Student: The target is a bacterial TPM domain-containing protein: MPEKLFSESDRGVIIAAIKAAERKTSGEIQVHIENHCSEDVMDRAAEVFETLKMHKTEERNAVLFYLAVEDHKFAVLGDIGINAVVPSDFWEKIKETMLFHFKKGEFTSGLSNAIEMSGKALQEHFPFENKGDINELPDEISFG

The starting nanobody, numbered sequentially, is: EVQLVESGGGLVQAGGSLRLSCVASGITIEDRLMAWYRQPPGNERDWVATIVDDSTEYADSVKGRFTVSRDNAKNTLYLQMNSLEPEDTATYYCWDARLNIWGQGTLVTVSS

Computed backbone of the complex, before any changes:
Amino acid sequence: MPEKLFSESDRGVIIAAIKAAERKTSGEIQVHIENHCSEDVMDRAAEVFETLKMHKTEERNAVLFYLAVEDHKFAVLGDIGINAVVPSDFWEKIKETMLFHFKKGEFTSGLSNAIEMSGKALQEHFPFENKGDINELPDEISFG
Amino acid sequence: EVQLVESGGGLVQAGGSLRLSCVASGITIEDRLMAWYRQPPGNERDWVATIVDDSTEYADSVKGRFTVSRDNAKNTLYLQMNSLEPEDTATYYCWDARLNIWGQGTLVTVSS
């Protein structure tokens, strides 16, 4: 299972999904992948969120997708800005979609669907009015 | 049953053009995240292009030469391939992210 999470080619699809989602919003989406998570997955995701400085968006609207692939753990963490505007069950629905695919070994599909769902919420609540694309291409996937 | 069926492949000389089609049945492709992949002979499948809503992204190796698009009325995804090079020789696959469904592929051979 872990050997099929992402090929190098599949990383291109995930990056493309992130860029498409971010194109129409001021929000930021980041994916962080590591092998193991020995602590509570939400606590680790919060630590990664801070390390990546994701709290520094003007509207507090960044979203982190965290995966510990060999431990089969994942988390979705939104900043306070997006959390204030989405329905109370929003992140749970995203996690259910991810789990549905991950149980079948469909990691690229699960993650790209979750990114799309987050992007639509970000576009609805934080539309981007003045910039047509993301200026520079930072690495939207990080590895721990 | 959901199906994606690619067509439009064939033999073409370097510098030429082809347009691939991927006809979907069992789903409506409008607004879905879909992609083209290709598998060169004896190699792993490589991402080529992604479309979601009206946004597109391309692998560096094809940027500026290939264009992904869709026609919602025909429920068809397209890949316009220009300035083809022998390195573009591959079987090309259409893919739907939501269902993780692949087509059967269509072979493109670019001769020098």

Tutor: All structures and binding outcomes here are computed predictions, and none is a measurement.

Student: What happens on mutating aspartate 54 to asparagine, in the binder's CDR2? Asp54 only grazes the target's Lys24.

Tutor: The variant is predicted to bind about as tightly, so the starting design remains the reference, our best so far. Asn54 also just brushes Lys24, suggesting that this charge matters little here.

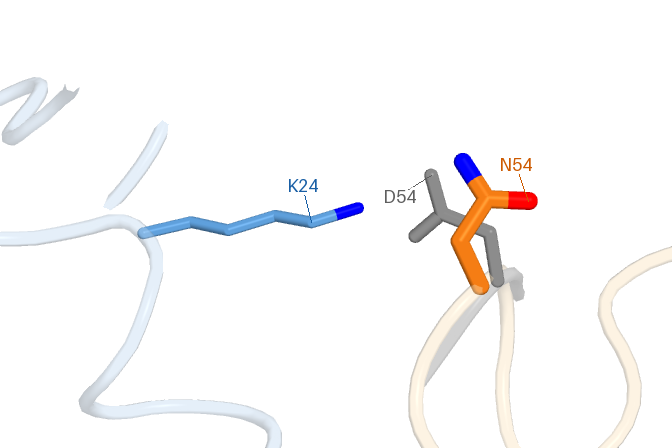
Aspartate 54 to asparagine near target Lys24, with the old side chain gray, the new one orange and target residues blue. Only one of the repeated predictions is pictured each time, with dashes for its possible hydrogen bonds; the text follows the consensus of the predictions, so the two can differ.

Student: In CDR3, Asn100 rests against the target's Glu106 and hydrogen-bonds to its Ser109. What about asparagine 100 to lysine?

Tutor: Predicted binding is far weaker. No reliable bound arrangement emerges, so there are no new contacts to read. Lysine may be too long for this spot, despite the nearby negative charge.

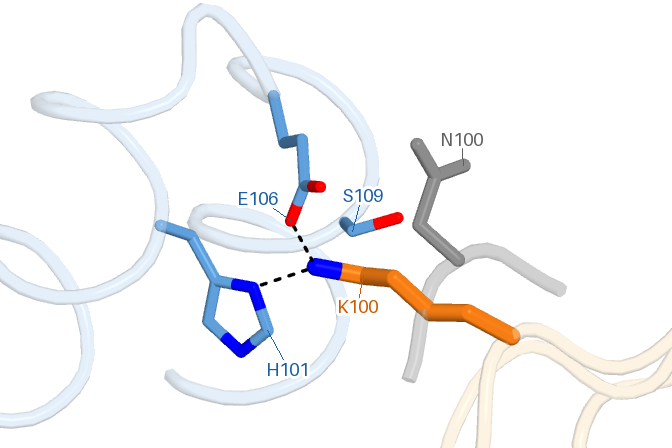
Asparagine 100 to lysine, with target His101, Glu106 and Ser109.

Student: How about threonine 50 to serine with aspartate 53 to tyrosine, both in CDR2? Thr50 sits against target Ala16, and Asp53 skims target Lys24.

Tutor: This pair is predicted to bind more weakly. Tyr53 meets the target's Ala20 and Arg23, but Ser50 hardly reaches Ala16. Binder Ser55 also leaves Ala20, and binder Ala97 loses its backbone hydrogen bond to target Asn113. Losing threonine's methyl may loosen the fit, though either mutation could be responsible.

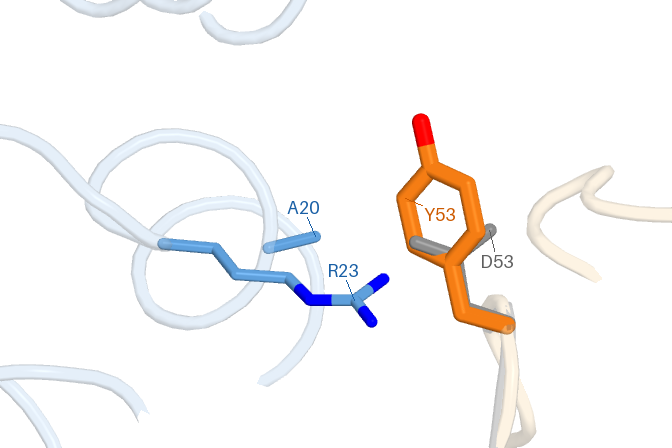
Aspartate 53 to tyrosine near target Ala20 and Arg23, with the old binder overlaid on the new pose.

Student: Leu33 in CDR1 lies against target Ala17, while Thr56 in CDR2 has only glancing contact with target Arg23. What do leucine 33 to tyrosine and threonine 56 to glycine do?

Tutor: Together they are predicted to bind far more weakly, with no dependable placement on the target. The ring might crowd the helix, or glycine might make the loop too flexible.

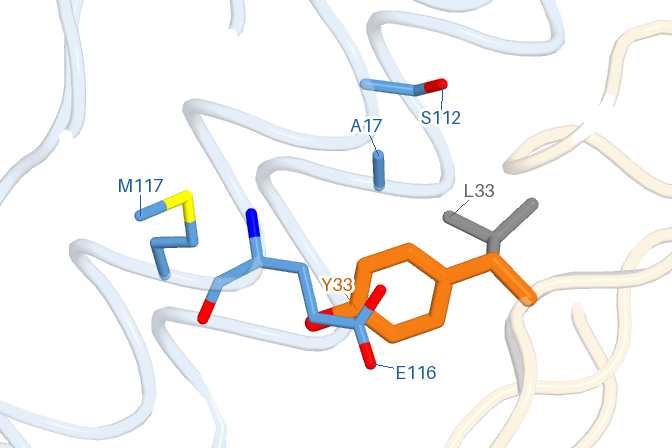
Leucine 33 to tyrosine, overlaid on the earlier design's pose, with target Ala17, Ser112, Glu116 and Met117.

Student: And leucine 33 to arginine alone, at that same contact with target Ala17?

Tutor: Much weaker binding is predicted, and the complex is uncertain. A long, charged side chain probably suits this small nonpolar contact less well than leucine does.

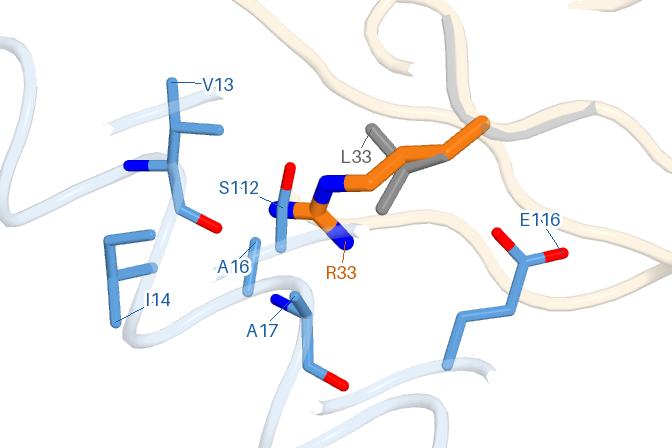
Leucine 33 to arginine, overlaid on the earlier design's pose, with target Val13, Ala17, Ser112 and Glu116.

Student: Arg98 in CDR3 leans on target Asn113, and its backbone hydrogen-bonds to target His101. How does arginine 98 to phenylalanine fare?

Tutor: It is predicted to bind far more weakly, without a trustworthy structure. The target's Asn113 and Glu116 make this a polar, acidic patch, which plausibly prefers arginine to a nonpolar ring.

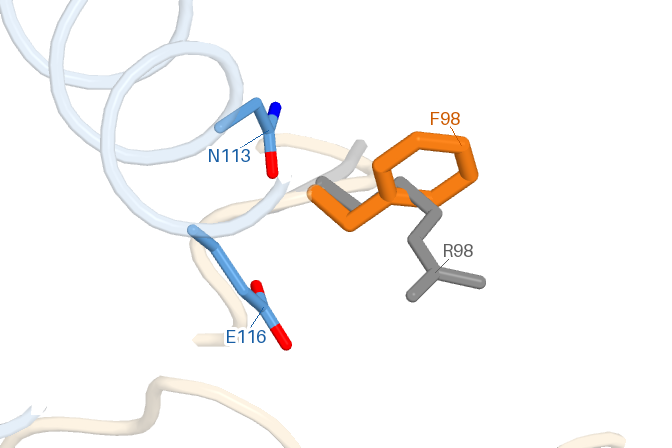
Arginine 98 to phenylalanine, beside target Asn113 and Glu116.

Student: Next door, the backbone of Ala97 hydrogen-bonds to the target's Ser109 and Asn113. What about alanine 97 to serine?

Tutor: This variant is predicted to bind more tightly and becomes the reference. Ser97 keeps the backbone bond to Ser109 and adds a hydrogen bond to target Ser112. The Asn113 bond goes, as does one between binder Tyr37 and target Asp10. The hydroxyl may help in this setting by reaching a polar partner with little extra bulk.

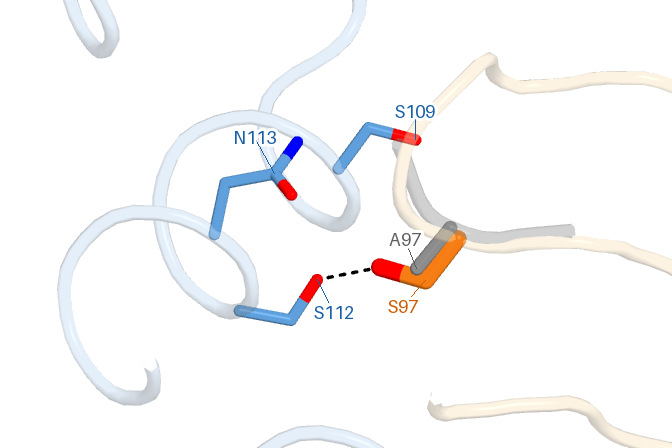
Alanine 97 to serine, with target Ser109, Ser112 and Asn113.

Student: With Ser97 bonded to target Ser109 and Ser112, what follows from serine 97 to arginine?

Tutor: The prediction is far weaker binding, with no clear docking position. Because the backbone lies right against the target helix here, arginine probably lacks room.

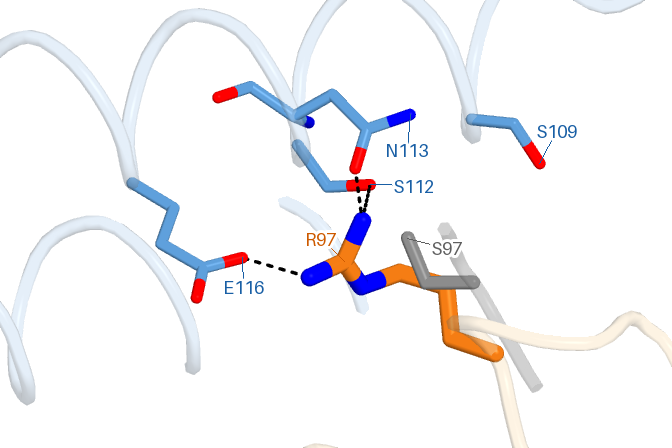
Serine 97 to arginine, with target Ser109, Ser112, Asn113 and Glu116.

Student: In the reference, Asn100 touches and hydrogen-bonds to both Glu106 and Ser109 of the target. What does asparagine 100 to leucine do?

Tutor: That variant is predicted to bind much more weakly, and its placement is unresolved. Leucine is similar in size, but its side chain cannot hydrogen-bond, which likely matters beside these polar residues.

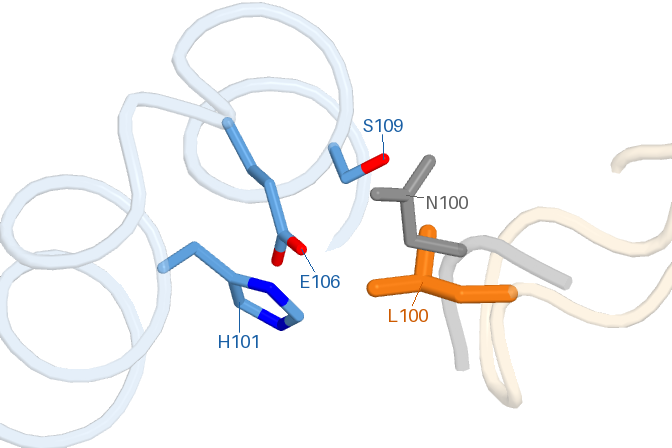
Asparagine 100 to leucine, near target His101, Glu106 and Ser109.

Student: And asparagine 100 to serine, starting from those same contacts?

Tutor: Tighter binding is predicted, so Ser100 joins Ser97 in the reference. It still touches target Glu106 and hydrogen-bonds to target Ser109. Binder Leu33 gains contact with target Val13, and Ser97 recovers the backbone bond to target Asn113, although binder Asp54 loses a salt bridge to target Lys24. A smaller polar residue may let CDR3 settle closer.

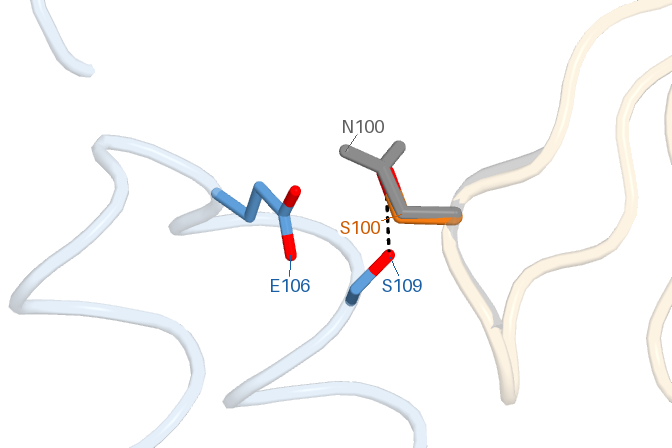
Asparagine 100 to serine, beside target Glu106 and Ser109.

Student: Binder Asp53 now forms a salt bridge with target Lys24. What about aspartate 53 to tryptophan?

Tutor: Predicted binding is essentially unchanged, and the reference stays. Trp53 spreads over the target's Ala20, Ala21, Glu116 and Gly119, while binder Asp54 takes over the salt bridge and Leu33 loses target Val13. The gains and losses may simply cancel.

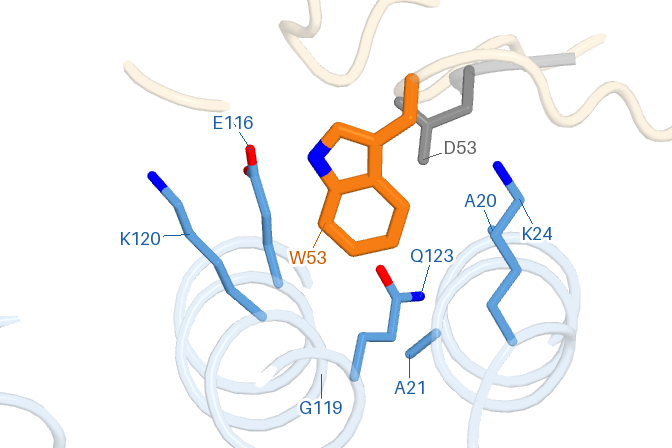
Aspartate 53 to tryptophan, among target residues including Ala20, Ala21, Lys24, Glu116 and Gly119.

Student: Ser55 in CDR2 contacts target Ala20 and hydrogen-bonds to target Arg23, while Ser97 bonds to the target's Ser109, Ser112 and Asn113. How does serine 55 to asparagine fare with serine 97 to leucine?

Tutor: The combination is predicted to bind far more weakly and yields no convincing complex. Crowding at position 97 would fit the earlier arginine result, but Asn55 could contribute too.

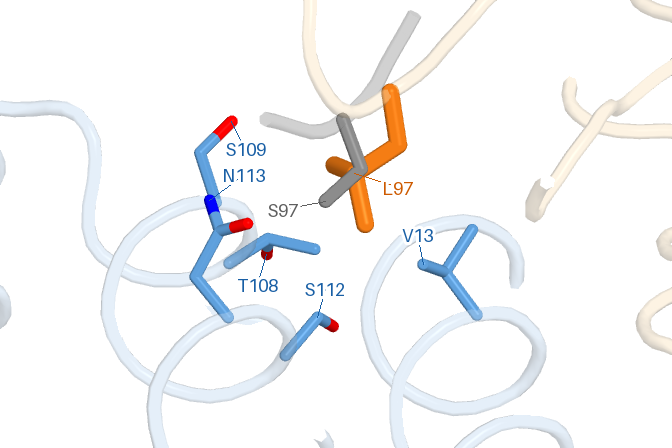
Serine 97 to leucine, with target Val13, Thr108, Ser109, Ser112 and Asn113.

Student: At those same two sites, what about serine 55 to asparagine with serine 97 to arginine?

Tutor: Again, predicted binding is much weaker and the geometry is unreliable. Arg97 has that effect alone, so this says little about Asn55.

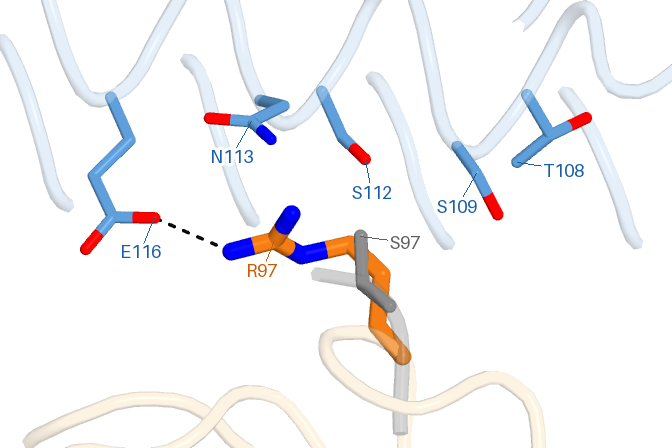
Serine 97 to arginine, with target Thr108, Ser109, Ser112, Asn113 and Glu116.

Student: Take serine 55 to methionine with glutamate 57 to tyrosine. Ser55 meets target Ala20 and Arg23, and Glu57, also in CDR2, lies on target Ala16 and Lys19, forming a salt bridge with the lysine.

Tutor: The variant is predicted to bind about as tightly as the reference and is not kept. Both new side chains rest on the same target residues without the polar bonds. Binder Asp54 gains a salt bridge to Arg23, while Leu33 loses target Val13 and Ser97 loses its bond to target Ser112. Nonpolar contact and the new bridge may offset these losses.

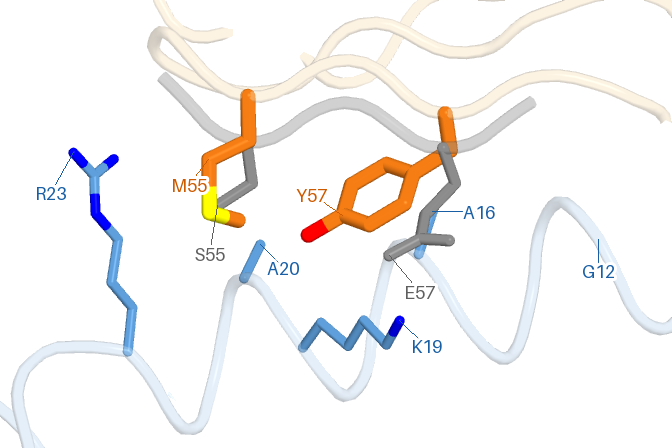
Glutamate 57 to tyrosine and serine 55 to methionine, with target Ala16, Lys19, Ala20 and Arg23.

Student: What about aspartate 53 to glutamate with serine 55 to valine? Asp53 pairs with target Lys24, and Ser55 still meets target Ala20 and Arg23.

Tutor: This pair is predicted to bind more tightly, and both mutations enter the reference. Glu53 gives up the salt bridge and only grazes Ala20, but Val55 nestles among the target's Ala16, Lys19, Ala20 and Arg23. Binder Val52 gains contact with Ala16, and binder Asp54 forms a salt bridge with Arg23. Valine plausibly suits the alanines and the hydrocarbon stems of lysine and arginine, though its effect cannot be separated from that of Glu53.

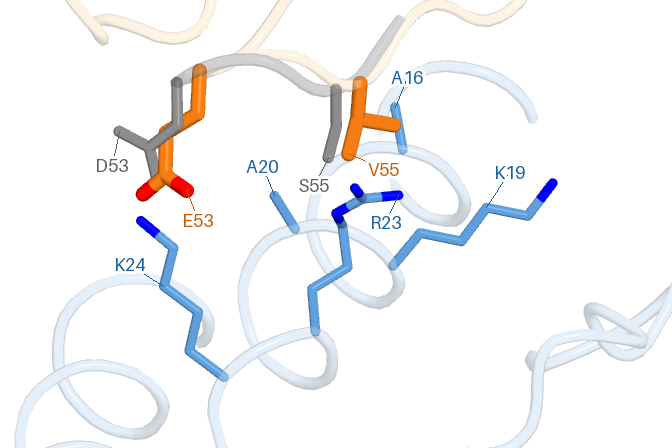
Serine 55 to valine and aspartate 53 to glutamate, with target Ala16, Lys19, Ala20, Arg23 and Lys24.

Student: Ser97 still bonds to the target's Ser109, Ser112 and Asn113. What happens on reverting serine 97 to alanine?

Tutor: Binding is predicted to stay about the same, so the reference keeps serine. Ala97 retains only the backbone bond to Ser109. Serine's earlier advantage apparently depends on the surrounding design, and small size may be the steadier requirement.

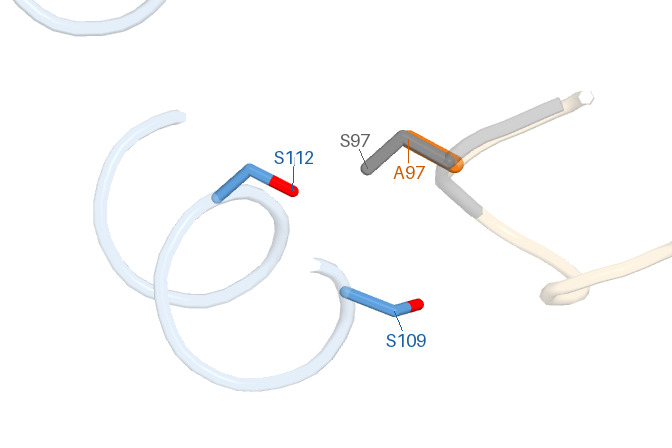
Serine 97 to alanine, beside target Ser109 and Ser112.

Student: Trp95 in CDR3 covers the target's Val13, Thr108 and Ser109. What does tryptophan 95 to phenylalanine do?

Tutor: It is predicted to bind far more weakly. Phe95 only brushes Ser109. Binder Ser100 gains a hydrogen bond to target Glu106, but Trp47 loses its backbone bond to target Ser9, Thr50 leaves target Ala16, and Glu57 no longer lies along target Lys19. The larger ring probably spans two target helices and steadies the wider interface.

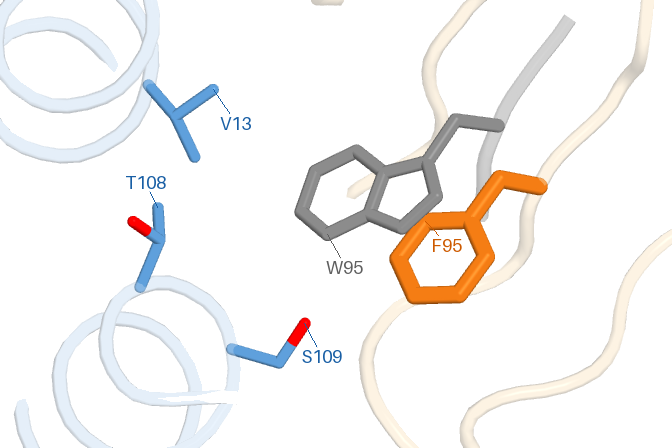
Tryptophan 95 to phenylalanine, with target Val13, Thr108 and Ser109.

Student: Which design is best overall?

Tutor: The one carrying aspartate 53 to glutamate, serine 55 to valine, alanine 97 to serine and asparagine 100 to serine. It is predicted to bind far more tightly than the start, with a confidently modelled interface.

Its sequence is: EVQLVESGGGLVQAGGSLRLSCVASGITIEDRLMAWYRQPPGNERDWVATIVEDVTEYADSVKGRFTVSRDNAKNTLYLQMNSLEPEDTATYYCWDSRLSIWGQGTLVTVSS

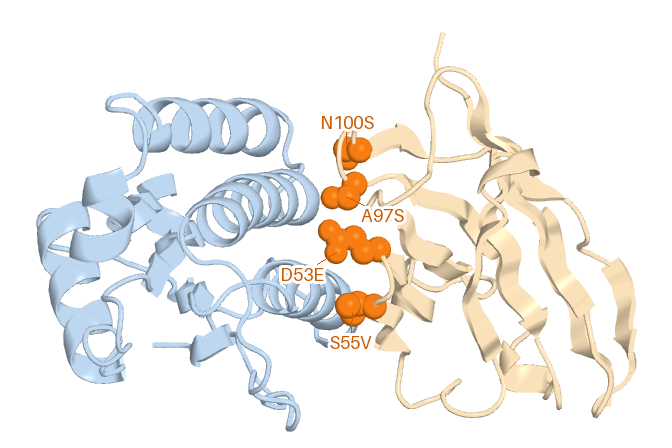
The final complex, with the target pale blue, the binder pale orange and side chains that differ from the start as orange spheres.

Student: What does this target want from a binder?

Tutor: The predictions favor nonpolar cover for the target's Val13, Ala16, Ala17 and Ala20, supplied by the binder's large Trp95 and more compact Leu33, Thr50, Val52 and Val55. Framework Tyr37 and Trp47 hold the same helix at Asp10 and Ser9. Opposite charges line the edge, where binder Asp54, Glu57 and Arg98 pair with target Arg23, Lys19 and Glu116, respectively, although the two acids appear replaceable.

In CDR3, they favor serine or alanine at 97 and a small polar residue at 100, preferably serine. They argue against bulk at 97, lysine or leucine at 100, arginine at 33, and phenylalanine at 95 or 98. Extra contact from a large ring at 53 brings no predicted gain.